The target was a bacterial UspA domain-containing protein.

Target sequence: MDENKILLPYNFTDMDKKALEFICRTYVNHDDVSVTVFHAYSPVPDIDVSKSSVMEKMSSNLHYLRRQVIDQESRMIEIKQYLLSEGFKDSRVNYLYLPKKKDIAREIIQLARDERYHTIVLSRSGTVTSFFIPSVFNKVVTTLKNVTITIIT

Starting minibinder: NDDDDDSDLIDVYTLRSKNGDIYLVAADRKNAKVVVASAAGNKEATPKLNGSAVIELPGIRVTIRRTEKTLTVEAQFDDAPEPIIRTYKLPQ

Predicted complex (target, then binder):
């Protein structure tokens, strides 16, 4: 049987939580549906702290940023646990925590093509705009074929 | 001031673009030098007295202006209409 695969790009906002709750209400009892929660994290700048006193002073900001990236992945694990607690079987839920290479829209499009997601759920985290304003929504809608896009407002 | 060390003359701060990209900026008031670091690399510039310099990295353009008394750091993201501006007093 064909699997129905849902991609939820997640940026830790209240609107993203509403999208997660929508997925639970709608799909928990659909055994042929799987959910991937995806976060594309911003890579931390790479600096050589040995080059100067200026670079050395930048190192504490760098350590803080590296810690934030590590801590964010733990939050992805918590989101998976939330979905399990709502009734999804473990085999139906996973997460992806990947570095952003270009922009979030391109990462979503590439992932949807490579992994053949059927549905993409997007929240109104300031990224949903009108038909004429460039946005993640607009790039995804105009680029992907045969994909259902659900927008949470 | 004879009691200031070099760390008091260097301000470091983090900028995040609308897209979430991360940049570190260091403004060294002692040398009138600015360093900008990103995932794509790092650049620095020291403007001449009463002059300016530009640092360009993917997603950001930083214009640095120097007068006899001030150093101004103007960071402009590709995805924002308004720059982020900080002005520092230069030591005597």
């Amino acid at each position: 049987m064909d699997e129905n695969k849902i991609l939820l790009p997640y940026n830790f906002t209240d609107m993203d939580k509403k999208a997660l709750e929508f997925i639970c209400r709608t799909y928990v009892n659909h055994d042929d549906v799987s959910v991937t929660v995806f976060h594309a994290y911003s890579p931390v700048p790479d600096i050589d702290v040995s080059k100067s006193s200026v670079m050395e002073k930048m190192s504490s900001n760098l350590h803080y940023l590296r810690r934030q990236v590590i801590d964010q992945e733990s939050r992805m694990i918590e989101i998976k646990q939330y979905l399990l607690s709502e009734g999804f079987k473990d085999s139906r839920v996973n997460y992806l925590y990947l570095p952003k290479k270009k922009d979030i829209a391109r990462e979503i499009i590439q992932l949807a093509r490579d992994e053949r997601y059927h549905t993409i759920v997007l929240s109104r985290s300031g990224t949903v705009t009108s038909f004429f304003i460039p946005s993640v929504f607009n790039k995804v809608v105009t680029t992907l074929k045969n994909v259902t896009i659900t927008i949470i407002t | 001031n004879d009691d200031d060390d070099d760390s008091d003359l260097i301000d470091v701060y983090t900028l995040r673009s609308k897209n979430g990209d991360i940049y570190l900026v260091a403004a060294d008031r002692k040398n009138a030098k600015v360093v900008v670091a990103s995932a794509a690399g790092n650049k620095e510039a020291t403007p001449k007295l009463n002059g300016s310099a530009v640092i360009e990295l993917p997603g950001i353009r930083v214009t640095i202006r120097r007068t006899e008394k001030t150093l101004t750091v103007e960071a402009q993201f590709d995805d924002a209409p308004e720059p982020i501006i900080r002005t520092y007093k230069l030591p005597q």

Every structure here, and every verdict on whether a mutation strengthened, weakened or preserved binding, was computed rather than measured.

The first mutant changed the binder's serine 7, asparagine 19 and isoleucine 22 to tryptophan, and leucine 24 to tyrosine. It ranked far lower than the start, which remained the working design. On the second strand, Ile22 had rested against the target's Ser42, Pro45 and Leu65; Trp22 left Pro45 and reached Gln68. The other rings added contacts too, but the binder shifted, suggesting that so much bulk did not fit the original arrangement.

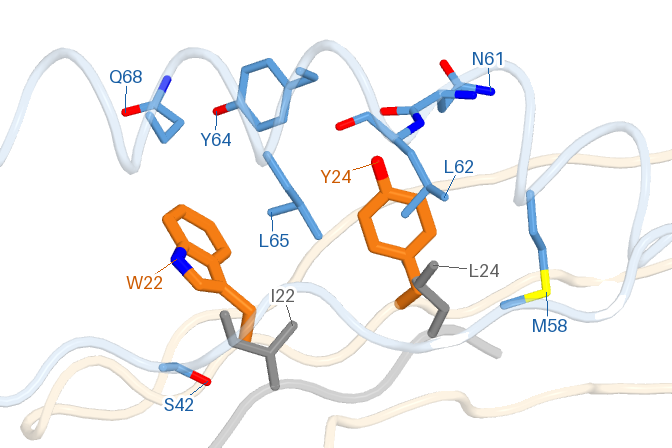
Leucine 24 to tyrosine and isoleucine 22 to tryptophan near target Ser42, Met58 and Leu65, with old side chains gray, new ones orange and target residues blue. Each close-up shows one of several predicted models, with close polar atoms joined by dashes; the description keeps to bonds found in a majority of the models.

Changing aspartate 2 to asparagine left the ranking about level. Neither side chain at this loop position made lasting contact with the target, so its charge probably mattered little.

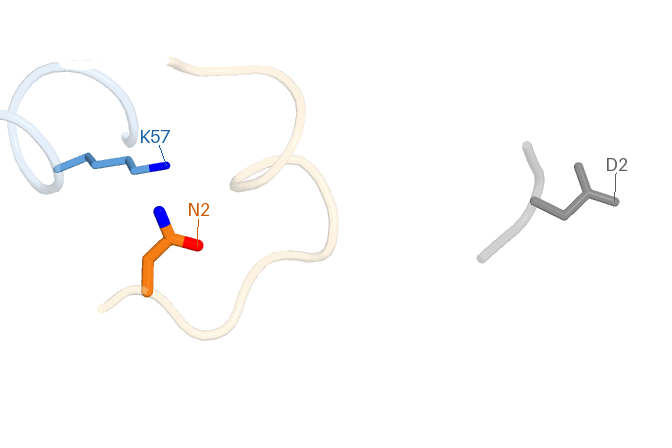
Aspartate 2 to asparagine, with target Lys57.

Next came arginine 16 to valine, isoleucine 22 to methionine, leucine 24 to alanine and serine 38 to leucine. The modelled interface deteriorated sharply. Leu24 had covered Met58, Asn61 and Leu65 on the target's helical face, which alanine hardly reached. Met22 traded its old partners for target Gln68 and Val69, and Val16 lost a hydrogen bond to Gln68. A thinner hydrophobic center was a plausible cause, though no mutation could be singled out.

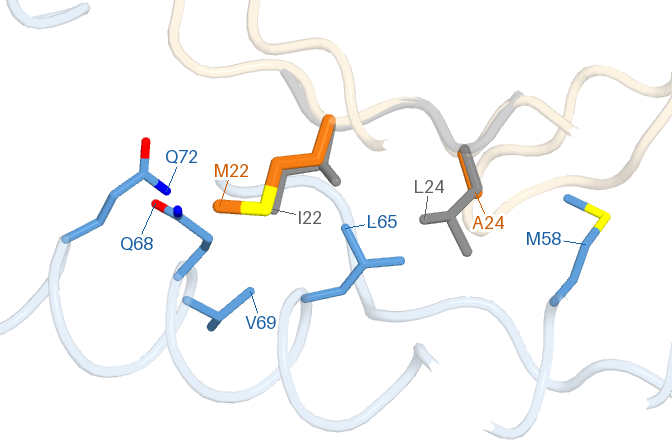
Isoleucine 22 to methionine and leucine 24 to alanine, with target Met58, Leu65, Gln68 and Val69.

Isoleucine 10 to tyrosine, on the first strand, made no appreciable difference. The ring lay against target Val54 and Lys57 as isoleucine had. It added a hydrogen bond to target Ser53, perhaps offset by the loss of one between binder Ser7 and Lys57.

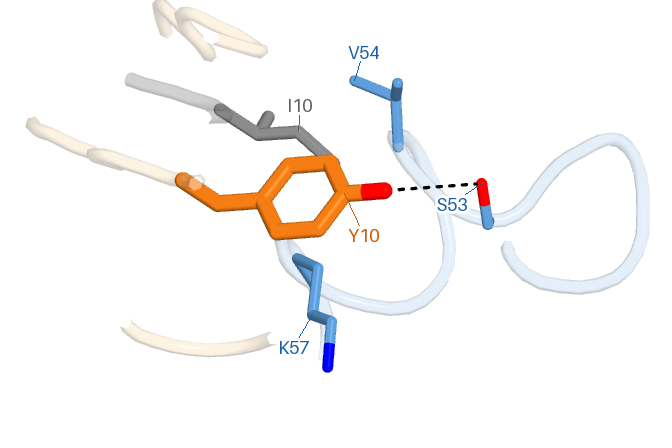
Isoleucine 10 to tyrosine beside target Ser53, Val54 and Lys57.

With serine 38 to threonine, the rank held steady. Both of these third-strand side chains only grazed target Pro45 and Asp46, apparently leaving the extra methyl group little to do.

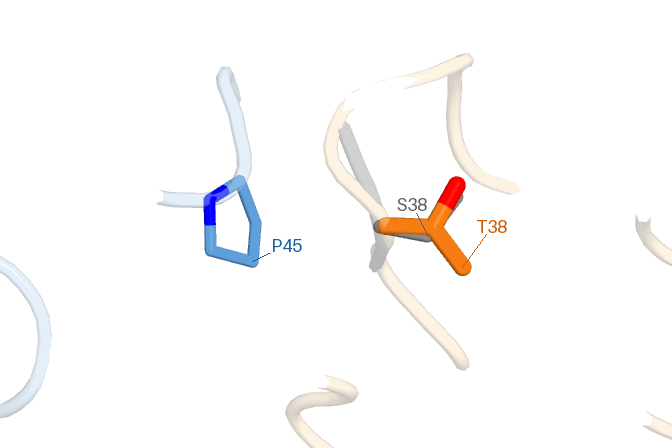
Serine 38 to threonine near target Pro45.

Another mutant combined aspartate 8 to asparagine, isoleucine 10 to lysine, isoleucine 22 to leucine and leucine 24 to threonine. The predicted loss was large. Lys10 came away from target Val54 and Lys57, Leu22 retained only target Ser42, and Thr24 only Met58. A salt bridge and a hydrogen bond appeared elsewhere, but seemingly could not replace so much nonpolar contact.

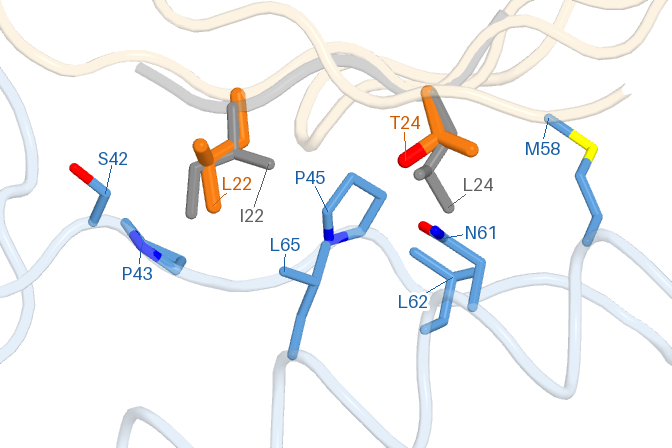
Leucine 24 to threonine and isoleucine 22 to leucine, with target Ser42, Pro45, Met58 and Leu65.

Isoleucine 10 to lysine, valine 12 to glutamine, threonine 14 to alanine and serine 38 to leucine together ranked far worse. Ile10 and Val12 had covered the target's Val54, Lys57, Met58 and Asn61. Making both polar may have undermined that patch, but the mutant could not be placed reliably, so its contacts were unknown.

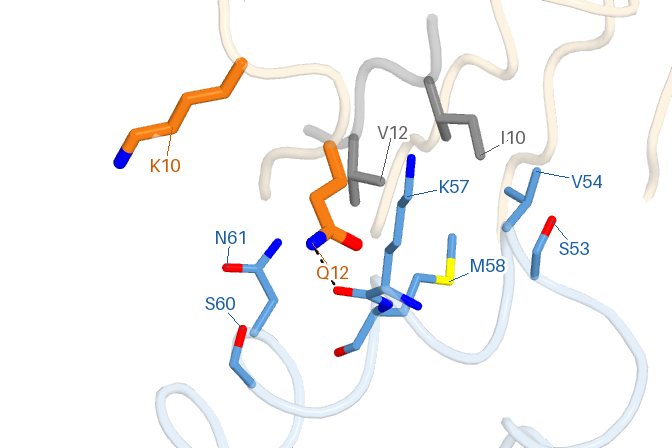
Valine 12 to glutamine and isoleucine 10 to lysine, with target Val54, Lys57, Met58 and Asn61.

Tyrosine 13 to phenylalanine was neutral. This first-strand tyrosine had merely brushed target Asn61, and phenylalanine made no stable contact, so the hydroxyl appeared dispensable.

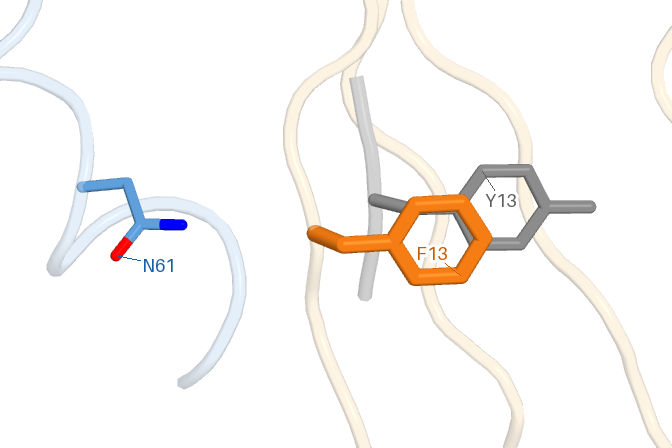
Tyrosine 13 to phenylalanine near target Asn61.

The next mutant carried arginine 16 to tyrosine, aspartate 21 to glutamate, leucine 24 to glutamine and alanine 39 to histidine. It ranked alongside the working design. The hydrogen bond to target Gln68 and a salt bridge to Lys100 both disappeared, while Gln24 lay against target Met58 and Leu62, and His39 stayed on Pro43. Glutamine may have been long enough to stand in for leucine, but the contacts did not explain why the losses cost so little.

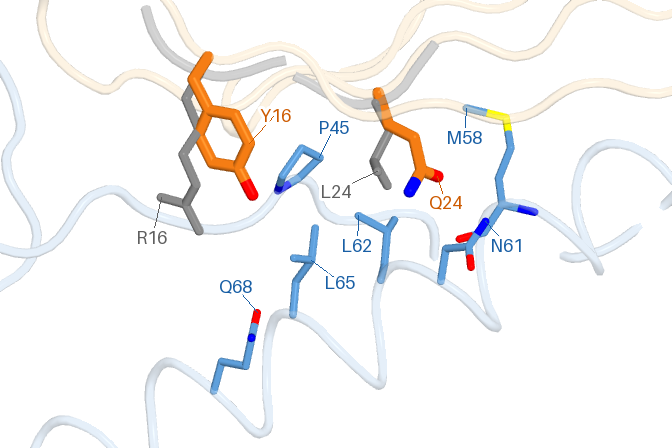
Leucine 24 to glutamine and arginine 16 to tyrosine, with target Met58, Leu62, Leu65 and Gln68.

Changing isoleucine 10, arginine 16 and aspartate 28 to glutamine, along with serine 38 to phenylalanine, brought a large predicted loss. Ile10 and Asp28 had both leaned on target Val54, so that end of the interface may have suffered. No trustworthy arrangement emerged against which to check the idea.

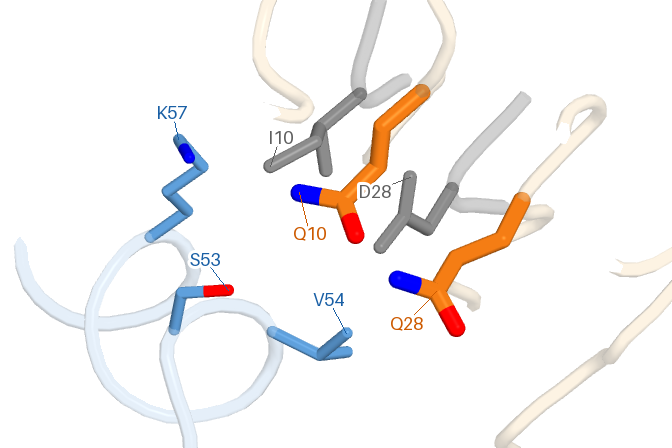
Isoleucine 10 and aspartate 28 to glutamine, with target Ser53, Val54 and Lys57.

Serine 7 to aspartate, in the first helix, left the modelled interface essentially unchanged. The hydrogen bond to target Lys57 survived, presumably because it used the binder's backbone.

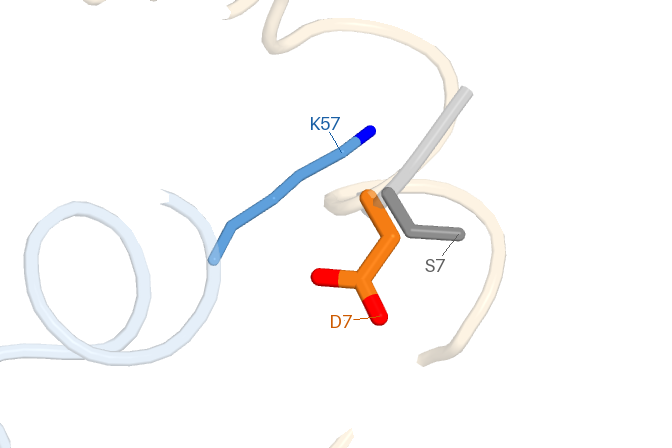
Serine 7 to aspartate beside target Lys57.

Alanine 26 to glycine, on the second strand, ranked higher and became the working design. Alanine had pressed against target Met58, which glycine only skimmed. Elsewhere, binder Ala37 reached Met58, Ile10 reached target Ser53, and Asn42 reached target Met55, although Val12 left Asn61. Removing a methyl group may have let the surrounding strands settle more closely onto the helical face.

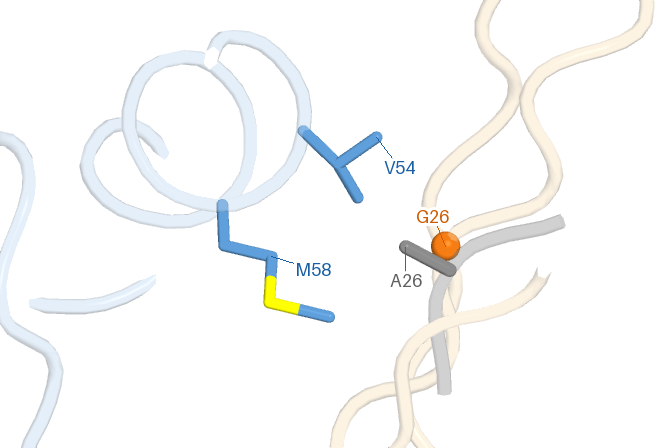
Alanine 26 to glycine opposite target Val54 and Met58.

On this Gly26 background, aspartate 21 to threonine ranked about the same. The salt bridge to target Lys100 vanished, while binder Val12 regained target Asn61. Salt bridges often contribute little when water competes for the charges, as it may have here.

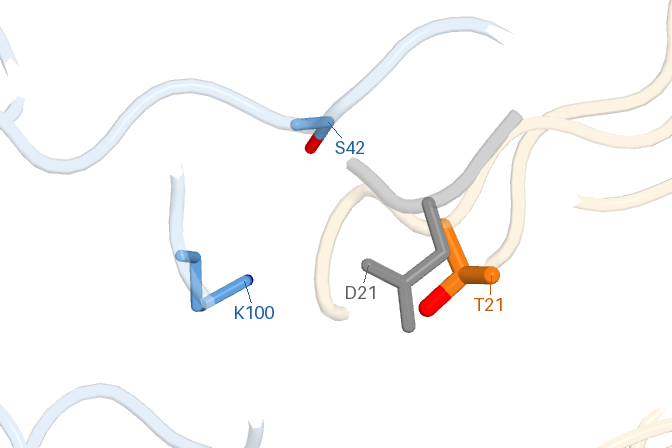
Aspartate 21 to threonine, with target Ser42 and Lys100.

When arginine 16 was changed to leucine, the modelled interface deteriorated. Arginine had extended from the first strand to hydrogen-bond with target Gln68. Leucine, shorter and nonpolar, found no regular partner, which may have contributed.

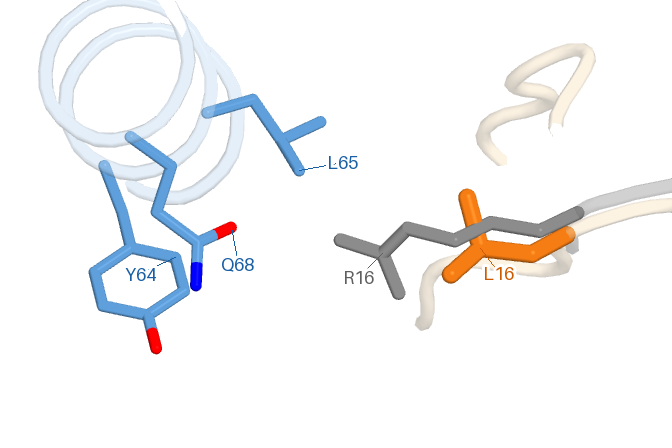
Arginine 16 to leucine near target Tyr64, Leu65 and Gln68.

Arginine 16 to tryptophan ranked lower too. The ring lay against target Gln68 without the hydrogen bond, and binder Leu24 lost touch with target Asn61. This position seemed to prefer a polar tip, which would also fit the earlier tolerance of tyrosine among other mutations.

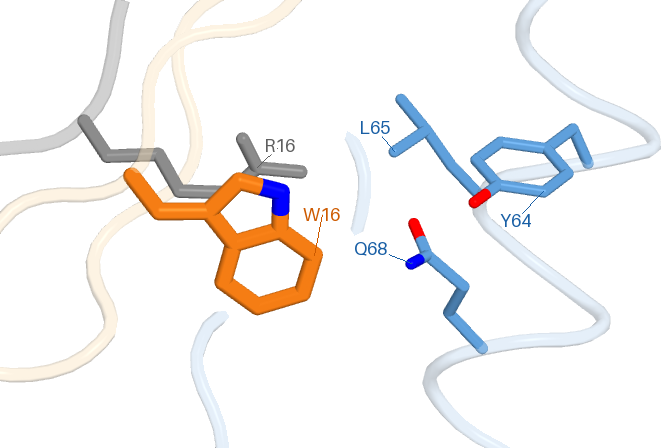
Arginine 16 to tryptophan near target Tyr64, Leu65 and Gln68.

Aspartate 28 to tyrosine produced a large predicted loss on its own. The small second-strand aspartate had sat against target Val54, whereas the mutant had no dependable placement. Crowding by the ring and loss of the charge were both possible explanations.

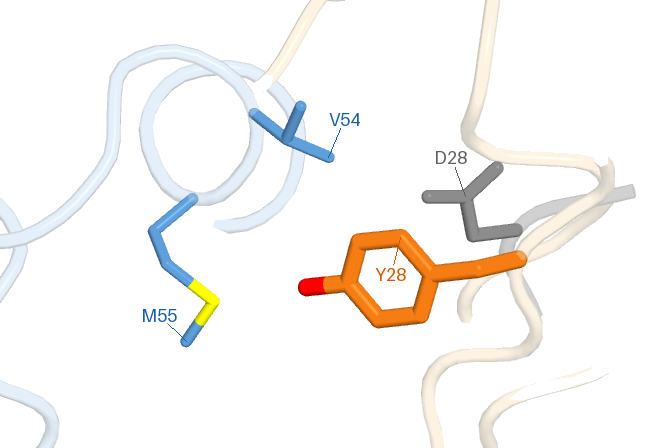
Aspartate 28 to tyrosine, with target Val54 and Met55.

Valine 12 to leucine ranked worse. Both side chains contacted target Lys57 and Met58, but binder Ala37 now lost Met58 and Leu24 lost target Asn61. Despite a new hydrogen bond from binder Asp21 to target Ser42, the longer side chain may have propped the surfaces apart.

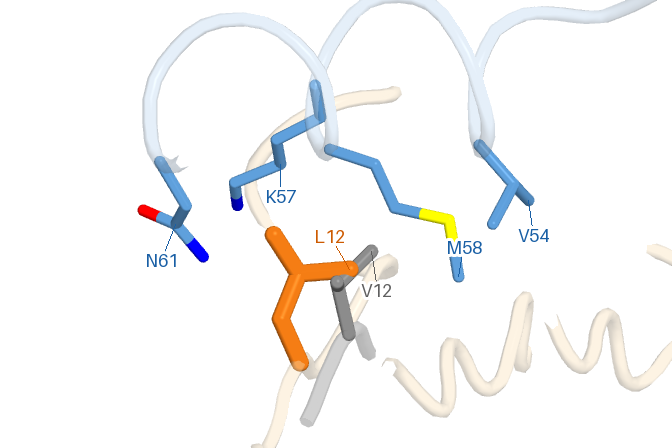
Valine 12 to leucine beside target Lys57, Met58 and Asn61.

A further mutant joined aspartate 3 to serine, serine 17 to asparagine, alanine 39 to isoleucine and asparagine 42 to threonine. The modelled interface improved, and all four were kept. Positions 3 and 17 had no persistent target contact before or after. In a binder loop, Ile39 spanned target Pro43 and Pro45, where alanine had reached only Pro43. Binder Thr42 stayed against target Met55 but gave up a hydrogen bond to the Asp46 backbone. The Gln68 hydrogen bond, the Lys100 salt bridge and Ala37's contact with Met58 also went. Better coverage of the nonpolar proline rings was a plausible reason for the predicted gain, but Ile39 was never tested alone.

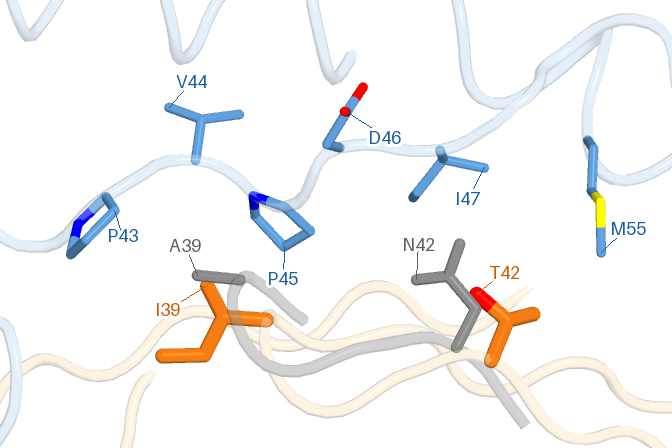
Asparagine 42 to threonine and alanine 39 to isoleucine, with target Pro43, Pro45, Asp46 and Met55.

That mutant was the best overall. Carrying Ser3, Asn17, Gly26, Ile39 and Thr42, it ranked far higher than the start, and its interface was predicted with confidence.

Final sequence: NDSDDDSDLIDVYTLRNKNGDIYLVGADRKNAKVVVASIAGTKEATPKLNGSAVIELPGIRVTIRRTEKTLTVEAQFDDAPEPIIRTYKLPQ

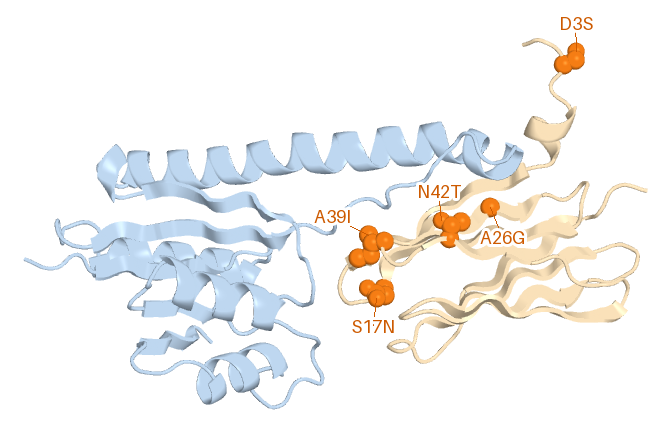
The whole final complex, with the target pale blue, the binder pale orange and side chains that differ from the start as orange spheres.

Overall, the predictions favored a close, largely hydrophobic fit. The binder's Ile10, Val12, Leu24 and Val35 covered the target's helical face around Val54 and Met58, while Ile22 bridged target Leu65 and the loop from Ser42 to Pro45. The best design also placed Ile39 on that loop's prolines and Thr42 on target Met55. Backbone hydrogen bonds from binder positions 7, 19 and 20 persisted, whereas the salt bridge to target Lys100 was expendable.

Size mattered position by position. On the binder, the predictions preferred glycine to alanine at 26, valine to leucine at 12, and aspartate to tyrosine at 28, while 10 accepted isoleucine or tyrosine. At 16 they favored arginine over leucine or tryptophan, even though its hydrogen bond was absent from the best design. They argued against adding bulk at 12 or 28, loading the interface with several large rings, and combining mutations that replaced both Ile22 and Leu24 or put lysine or glutamine at 10.